Designing a minibinder against a Vibrio DUF695 domain-containing protein

Target, the DUF695 domain-containing protein from Vibrio: MSLNLEETAWSIAQGRTPEYKFEIRFRQFKEKPPTTEYGQRLNIFWEMSDVLSNGFPNKSELDKLHDFENRLIEAVENDEFSIMSMVLTGNGERELVFHTPDPQEFVSRLSSMPQEQVPYPIQINLNEDPEWDYYFDEISNIRGA

Starting minibinder: VTRAERRRDRRRYEREAREALAAAGIPVDPDLRLWPIIVHSDDDPDPQVIVRAAHGGRRYLAVLDAERDEWTVERLN

Backbone model:
Amino acid sequence: MSLNLEETAWSIAQGRTPEYKFEIRFRQFKEKPPTTEYGQRLNIFWEMSDVLSNGFPNKSELDKLHDFENRLIEAVENDEFSIMSMVLTGNGERELVFHTPDPQEFVSRLSSMPQEQVPYPIQINLNEDPEWDYYFDEISNIRGA
Amino acid sequence: VTRAERRRDRRRYEREAREALAAAGIPVDPDLRLWPIIVHSDDDPDPQVIVRAAHGGRRYLAVLDAERDEWTVERLN
Repeated sequence: MSLNLEETAWSIAQGRTPEYKFEIRFRQFKEKPPTTEYGQRLNIFWEMSDVLSNGFPNKSELDKLHDFENRLIEAVENDEFSIMSMVLTGNGERELVFHTPDPQEFVSRLSSMPQEQVPYPIQINLNEDPEWDYYFDEISNIRGA
Repeated sequence: VTRAERRRDRRRYEREAREALAAAGIPVDPDLRLWPIIVHSDDDPDPQVIVRAAHGGRRYLAVLDAERDEWTVERLN
């Protein structure tokens, strides 16, 4: 059964902590996503080098981020192997949130992306999240605010 | 894992990978390029560490076996 990811919409929420402002881009699902099948969560943290005083990327950094994000989505999402649910930006860092049935295949695809350029400034957390608690808790916080 | 901890881990594992490459006879000089992937988990204090490397047209894979605290180095081409 196709996930019909092309039919999902993206929304933007903005917020702040006492220390910094942040932005969350998040996917809106018309029906409950197949959270158990896509039960492994990868959080990919990109550490920015070229940051505006407000903690957001300047144009040069944003171009690098867009290039990386497009390559990664092509590698892991376009065939519906994984689902990206959120992108969080702030404090000199961007976090991409993916869900997959097979995190080792995800890492394999990531490592096989073009490697003739400067290493991507990324770090990765992997956790079981068969109910997508990370995503739904964040969405609840946005709506509760 | 905090942002500062992630930075310290990246520096640590890049250093360890360079040492493992050197032990395998690969030159460790400014021409050596590394592409580290470090994967952390809340349930496991030991990360998965995979480092692709390139030097002089040769490509290598350095992988940490965290339980044994041992690195393996393999030439890819």

All structures here, and every gain, loss or unchanged result, were computed rather than measured.

1. Arg10Trp, in the binder's first helix, ranked level with the parent, the starting design, and was not kept. Arginine had donated hydrogen bonds to the backbone of target Tyr120 and Ile122, whereas tryptophan lay against target Gln123. The new packing, with an added salt bridge from binder Arg3 to target Glu47, may have offset the lost bonds.

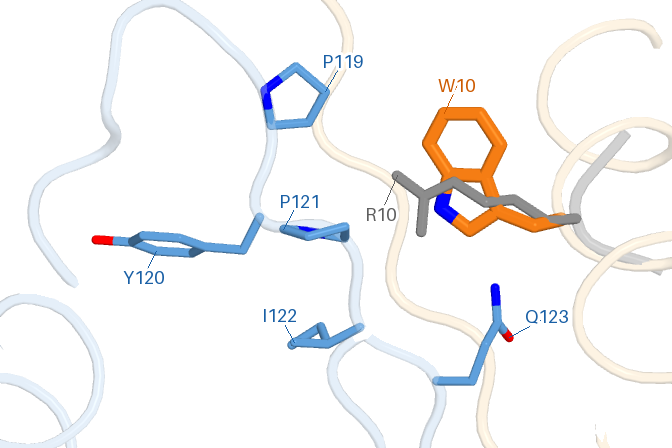
Arg10Trp near target Pro119 to Gln123, with the old side chain gray, the new one orange and the target's residues blue. Dashes in these pictures mark polar contacts in a single prediction; a bond that most other predictions lack is treated as absent in the text.

2. Arg6Asn in the first helix, together with Arg52Tyr in the second strand, gave a predicted loss. Arg6 had packed against target Phe45 and Gln123 and paired with Glu93, but the short, neutral asparagine only grazed the target. Tyr52 exchanged a hydrogen bond to the backbone of target Ser111 for packing on Val107. The binder shifted and formed other salt bridges, and neither change could be blamed separately.

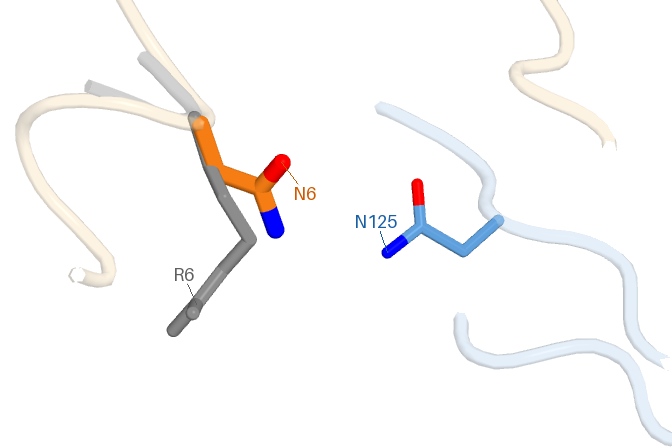
Arg6Asn near target Asn125, with the old binder laid onto the new pose.

3. Arg52Lys left the ranking essentially unchanged, and the parent stayed. Lysine preserved the hydrogen bond to the backbone of target Ser111, which suggested that either long, positive side chain could serve there.

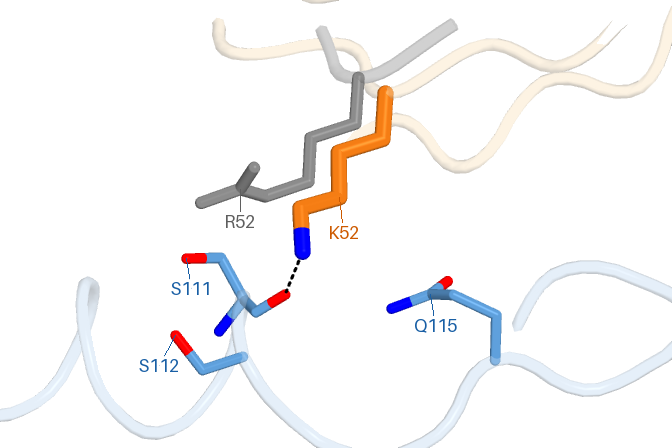
Arg52Lys beside target Ser111, Ser112 and Gln115.

4. Leu34Tyr, in the first strand, produced neither a predicted gain nor a loss and was set aside. Both side chains only brushed target Pro119, so the ring added little directly. Nearby, binder Pro36 gained packing on that proline, while binder Arg7 lost its packing on target Glu47.

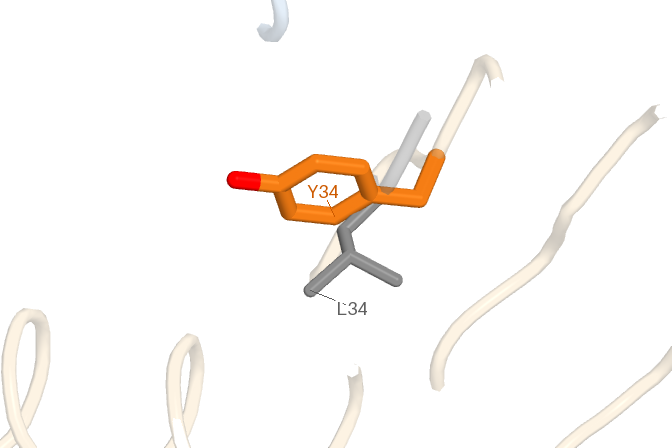
Leu34Tyr, with no target residue close enough to be drawn.

5. The variant combining Arg7Tyr in the first helix with Asp42Glu, in the loop after the first strand, ranked lower. Tyrosine gave up arginine's salt bridge to target Glu47 and found no steady partner. Glu42 still packed against target Asn127 but lost its backbone hydrogen bond to that residue, and binder Asp43 came close to target Glu128. Lost bonds and repulsion between these acids could each have contributed.

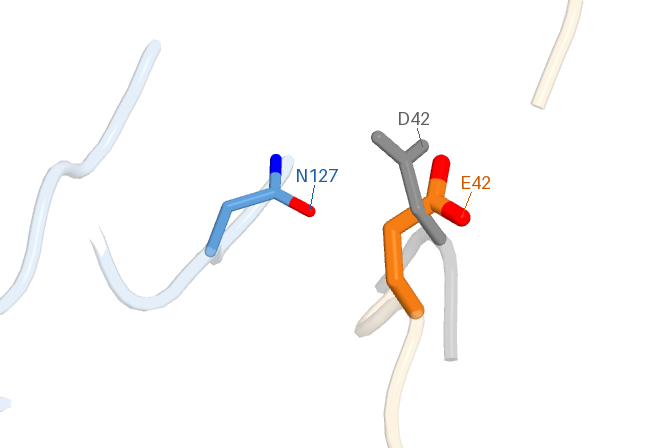
Asp42Glu beside target Asn127.

6. Ile38Leu, in the first strand, brought a predicted gain and became the parent. Ile38 had formed a backbone hydrogen bond with target Ile124, as neighbouring strands do in a sheet, yet Leu38 hardly met that residue. Binder Pro36 gained packing on target Pro119, while several contacts from the first helix disappeared. Moving the side chain's branch away from the backbone may have let the strand settle differently, but the contacts did not explain the gain.

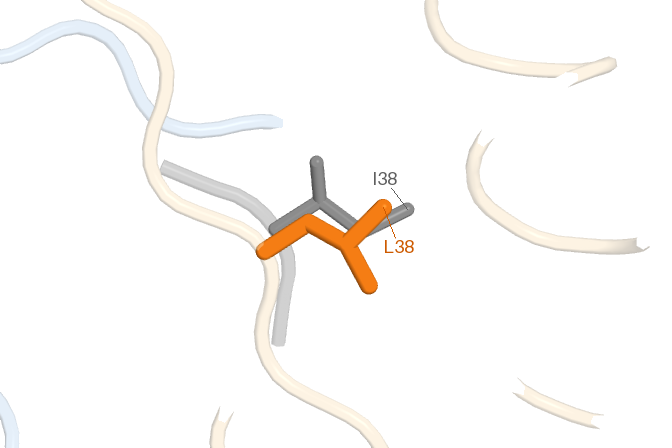
Ile38Leu, with no target residue near enough to be drawn.

7. Arg6Thr, Arg7Tyr and Arg52His together caused a large predicted loss. Thr6 still packed on target Gln123 but lacked the hydrogen bond to Asn125 that Arg6 made in this parent. Tyr7 offered target Glu47 a hydrogen bond in place of a salt bridge. His52 retained the bond to the backbone of target Ser111 but lost arginine's other contacts with Ser111 and Ser112. The combined loss of reach and positive charge was a plausible cause.

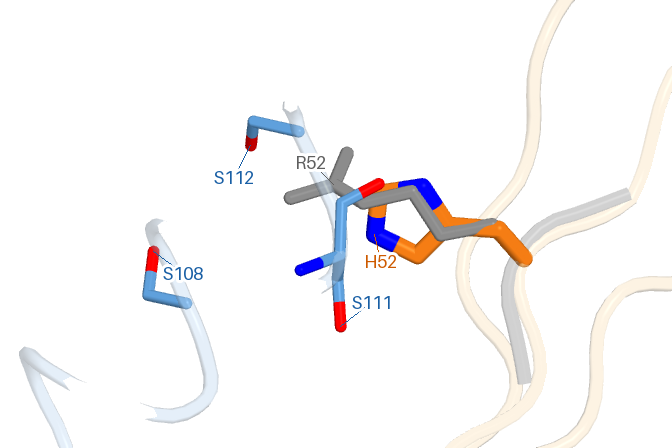
Arg52His near target Ser108, Ser111 and Ser112.

8. With Arg10Lys alone, the design ranked lower. Arginine's hydrogen bond to the backbone of target Ile122 vanished, and lysine only skimmed Tyr120, Pro121 and Gln123. Binder Leu38 gained a backbone bond to target Ile124, but binder Arg52 lost packing on target Ser111. Unlike tryptophan earlier, lysine supplied no firm packing in exchange for the lost bond, which may have accounted for the difference.

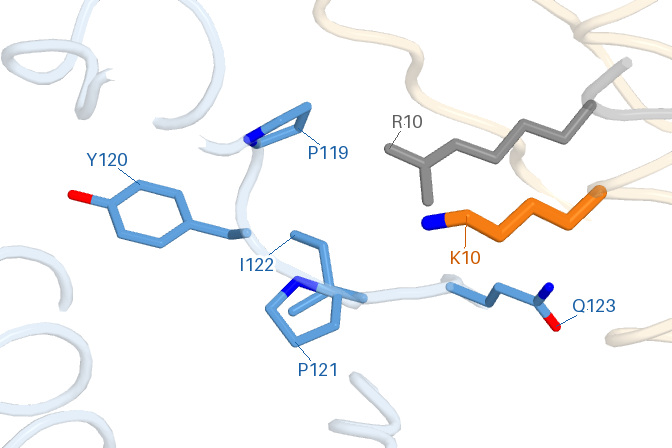
Arg10Lys beside target Pro119 to Gln123.

9. Arg10Lys, now with Ala17Val in the first helix and Ile50Gln in the second strand, ranked higher, and all three changes entered the parent. Lys10 again lost the bond to target Ile122. Position 17 had no steady target contact before or after, and position 50 stayed at the fringe of target Val107. Elsewhere, binder Arg3 gained a salt bridge to target Glu47 and binder Arg6 a backbone bond to target Gln123, while binder Arg52 lost its bond to the backbone of target Ser111. Since lysine alone had ranked lower, one or both companion changes probably helped, perhaps indirectly.

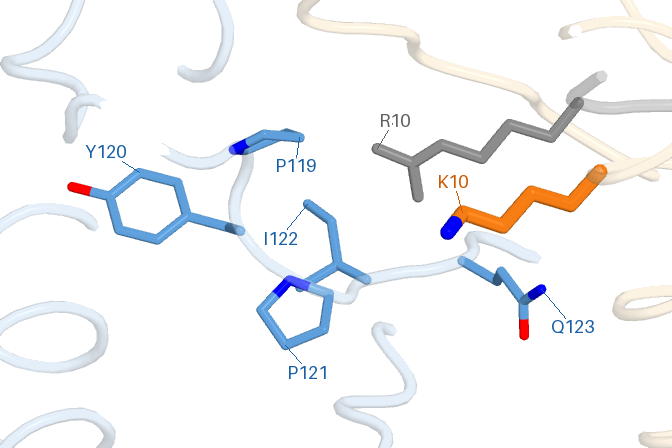
Arg10Lys in the three-change variant, near target Pro119 to Gln123.

10. A large predicted loss followed Arg7Phe. The salt bridge to target Glu47 gave way to packing by a nonpolar ring, which is a poor partner for a carboxylate. The binder also shifted, and its Ile37 lost contact with target Ser111. Accommodating the ring may therefore have disturbed the wider interface.

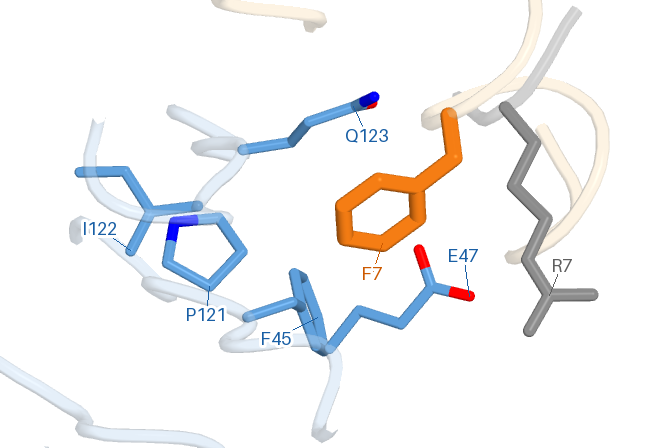
Arg7Phe among target Phe45, Glu47 and Pro121 to Gln123.

11. Arg6Tyr, combined with Arg33Thr and Trp35Leu in the first strand, ranked far lower. The complex could not be modelled reliably, so the new contacts were unknown. In the parent, Arg6 had engaged target Phe45, Glu93 and Gln123, while Arg33 only approached Gln117. Trp35 had packed on target Gln115 and Pro119 and bonded to the backbone of Glu116. Replacing two well-connected residues at once was the likely problem, though their shares could not be separated.

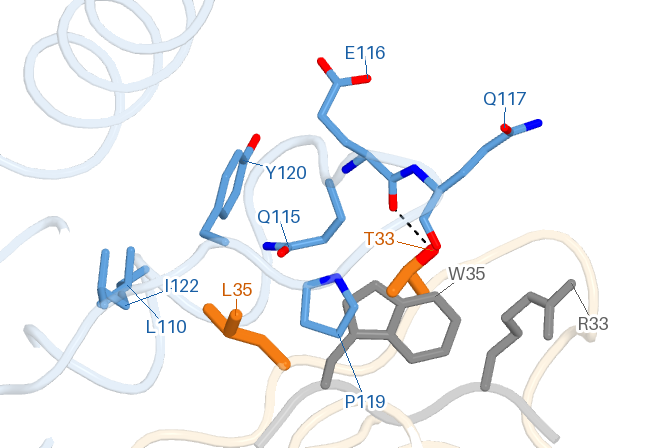
Trp35Leu and Arg33Thr, with target Leu110, Gln115 to Gln117, Pro119, Tyr120 and Ile122.

12. Arg7Ile, Asp42Phe and the second-strand change Gln48Glu gave a large predicted loss. Isoleucine put a nonpolar group against target Glu47 where the salt bridge had been. Phe42 lost both the backbone bond and the packing with target Asn127, while position 48 had no steady contact in either design. The binder moved, and its Trp35 and Pro36 lost contacts with target Glu116 and Pro119, respectively. The hydrophobic replacements at polar sites were suspects, but neither was isolated.

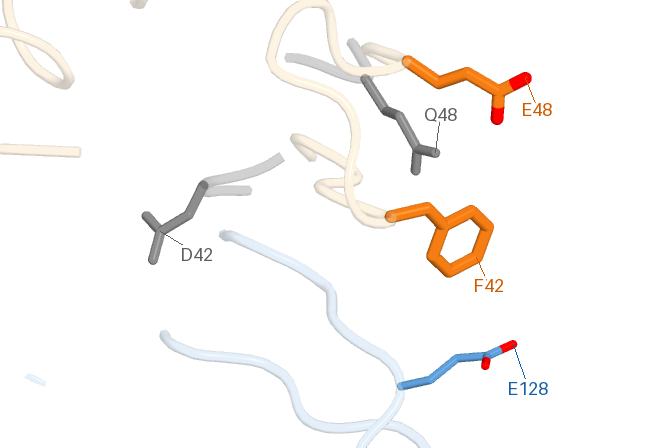
Asp42Phe and Gln48Glu, with target Glu128 drawn and the old binder laid onto the new pose.

13. Leu34Phe ranked lower than the parent. Like leucine, phenylalanine made only glancing contact with target Pro119, and no other contact changed. The contacts thus offered no explanation, and tyrosine's neutral result in an earlier parent argued against ring size alone.

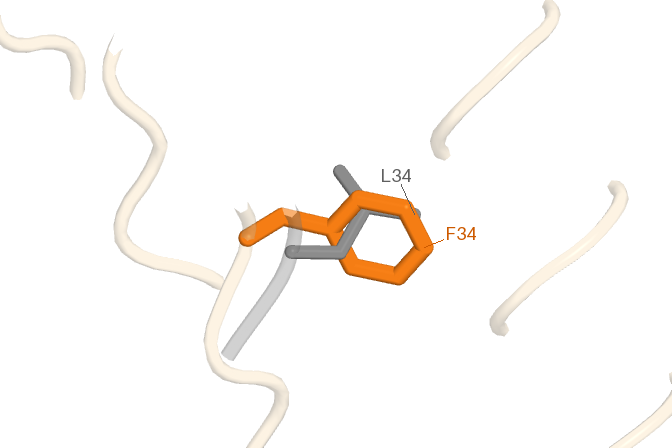
Leu34Phe, with no target residue within drawing range.

14. Reversing a charge with Arg7Glu made no appreciable difference to the ranking, so the parent was retained. The salt bridge to target Glu47 disappeared and glutamate had no steady contact, while binder Arg52 regained its bond to the backbone of target Ser111. That salt bridge therefore seemed dispensable. The loss with phenylalanine more likely reflected the presence of the ring than the absence of arginine.

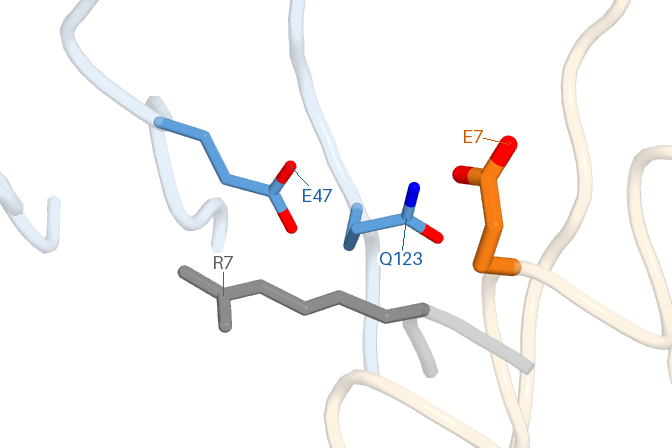
Arg7Glu near target Glu47 and Gln123.

15. Asp9Asn in the first helix and Ile37Leu in the first strand yielded a predicted gain, and this variant became the parent. Position 9 lost a negative charge but had no steady target contact in either form. Ile37 had packed on target Val107 and Ser111, and leucine kept the Val107 contact. Binder Lys10 now packed on target Gln123, though binder Arg6 lost its backbone bond there. A better hydrophobic fit or less negative charge near an acidic target might have helped, but the two changes were not tested apart.

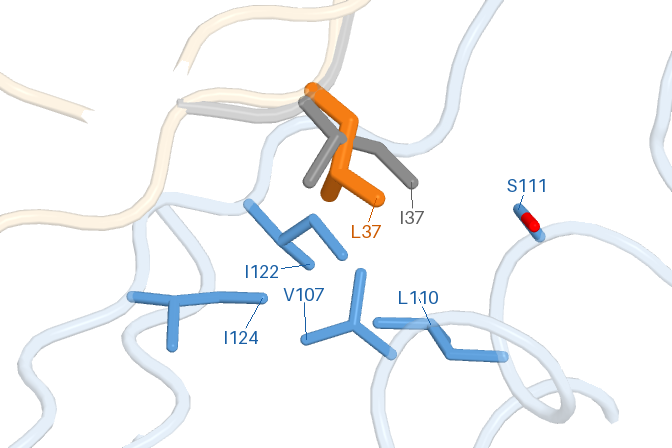
Ile37Leu among target Val107, Leu110, Ser111, Ile122 and Ile124.

16. With Arg33Tyr, Leu37Glu and His40Arg, all in the first strand, the design ranked far lower. Tyr33, unlike the loosely placed arginine, bonded to target Gln115 and packed on Pro119. Glu37, however, abandoned the hydrophobic contact with target Val107. Arg40 packed on target Leu126 and paired with Glu128, but the backbone bonds from His40 to target Ile124 and Leu126 were gone, and the binder shifted. The new side-chain contacts apparently could not compensate for disrupted strand pairing and packing.

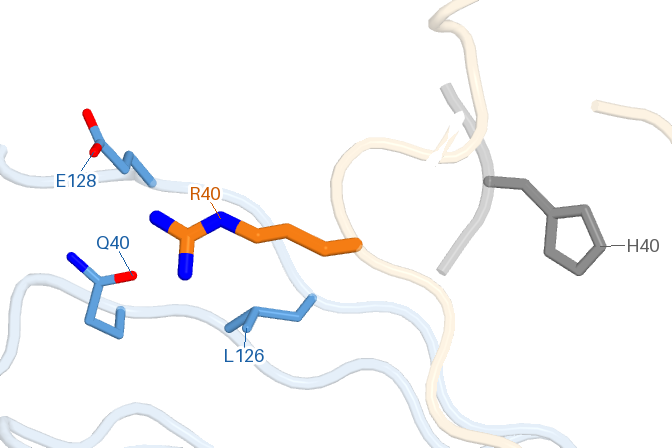
His40Arg with target Gln40, Leu126 and Glu128, the old binder laid onto the new pose.

17. Leu34Phe, made in the newer parent, gave a large predicted loss. Again both residues only brushed target Pro119, and the contacts left the result unexplained. The same change had cost less before, suggesting that its effect depended on the surrounding sequence.

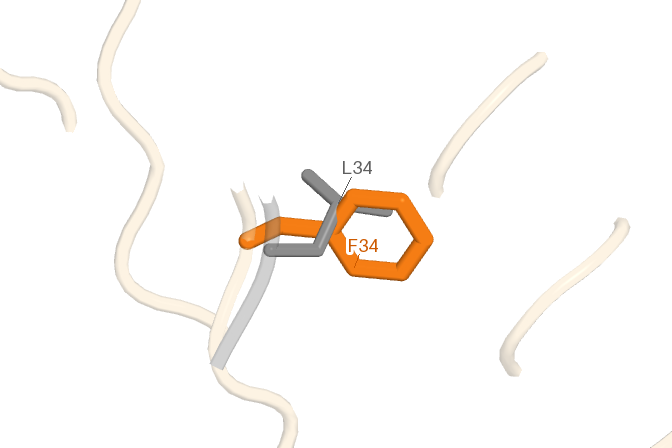
Leu34Phe in the newer parent, with no target residue close enough to be drawn.

18. Arg33Phe with the reversion Leu38Ile ranked lower. Phe33 lost even arginine's faint contact with target Gln117. Ile38 restored the backbone bond to target Ile124, but binder Lys10 and Pro36 lost their packing on target Gln123 and Pro119, respectively. This agreed with the earlier preference for leucine at 38, although the change at 33 may also have contributed.

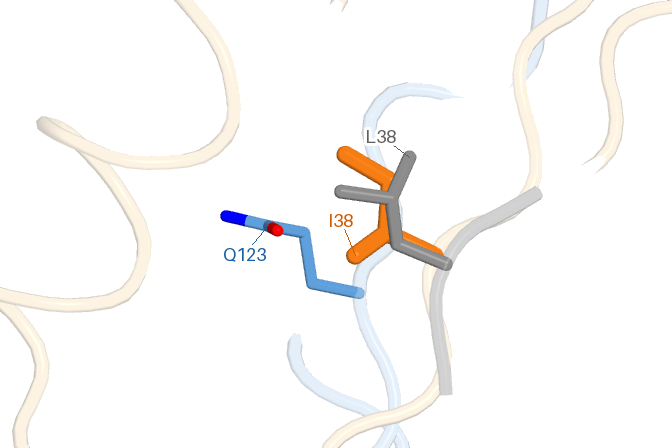
Leu38Ile beside target Gln123.

19. Asp42Thr produced a large predicted loss. Threonine kept the backbone bond to target Asn127, added a further hydrogen bond to it, and packed on Asn125 instead. However, the binder shifted, and its Val1, Arg3 and Trp35 lost polar contacts with target Asn125, Glu93 and Glu116, respectively, although Trp35 found new partners. Good local contacts seemed to have come at the expense of the overall placement.

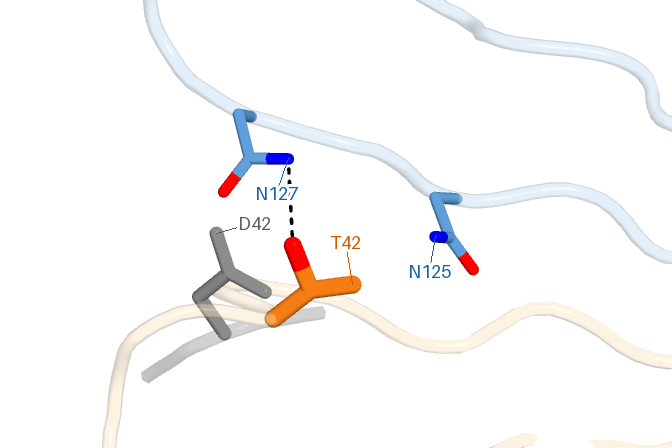
Asp42Thr beside target Asn125 and Asn127.

The best design was variant 15, which carried Asp9Asn, Arg10Lys, Ala17Val, Ile37Leu, Ile38Leu and Ile50Gln. It ranked far higher than the starting design, and its interface was predicted with confidence.

Final sequence: VTRAERRRNKRRYEREVREALAAAGIPVDPDLRLWPLLVHSDDDPDPQVQVRAAHGGRRYLAVLDAERDEWTVERLN

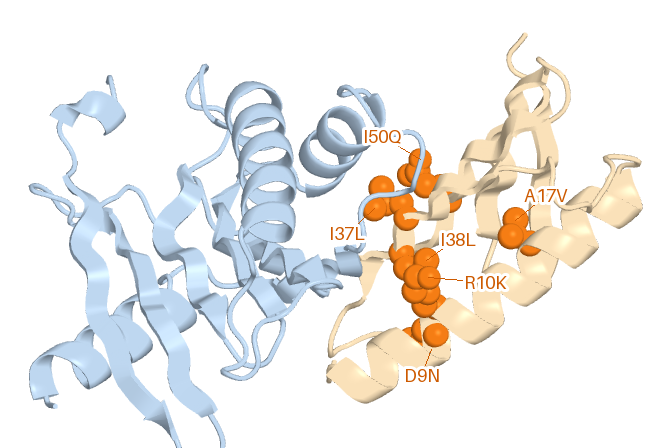
The final complex, with the target pale blue, the binder pale orange and the side chains that differ from the start as orange spheres.

The predictions favored a binder strand paired with the target's strand from Ile124 to Asn127. Binder His40 and Ser41 supplied hydrogen bonds to its backbone, Val39 packed on target Ile124 and Leu126, and Asp42 met target Asn127. Along the same binder strand, the best design used the large ring of Trp35 and the neighbouring Pro36 against target Pro119, and hydrophobic Leu37 against target Val107. Leucine was preferred to isoleucine at binder position 38.

On the binder's first helix, the predictions favored keeping long, positive side chains at 3 and 6, where arginines met the target's acidic Glu47 and Glu93 and packed on Phe45 and Gln123. Arg3 was never varied, and Arg6 was replaced only alongside other changes. Binder position 7 accepted arginine or glutamate, and position 52 accepted arginine or lysine.

The predictions disfavored nonpolar side chains at binder position 7, phenylalanine at 34 and every tested replacement of Asp42, as well as combinations that removed Trp35 or placed a charge at 37 while replacing His40. Every variant that shifted the binder ranked lower, even when it made new contacts, so the favored designs preserved both the strand pairing and the overall placement.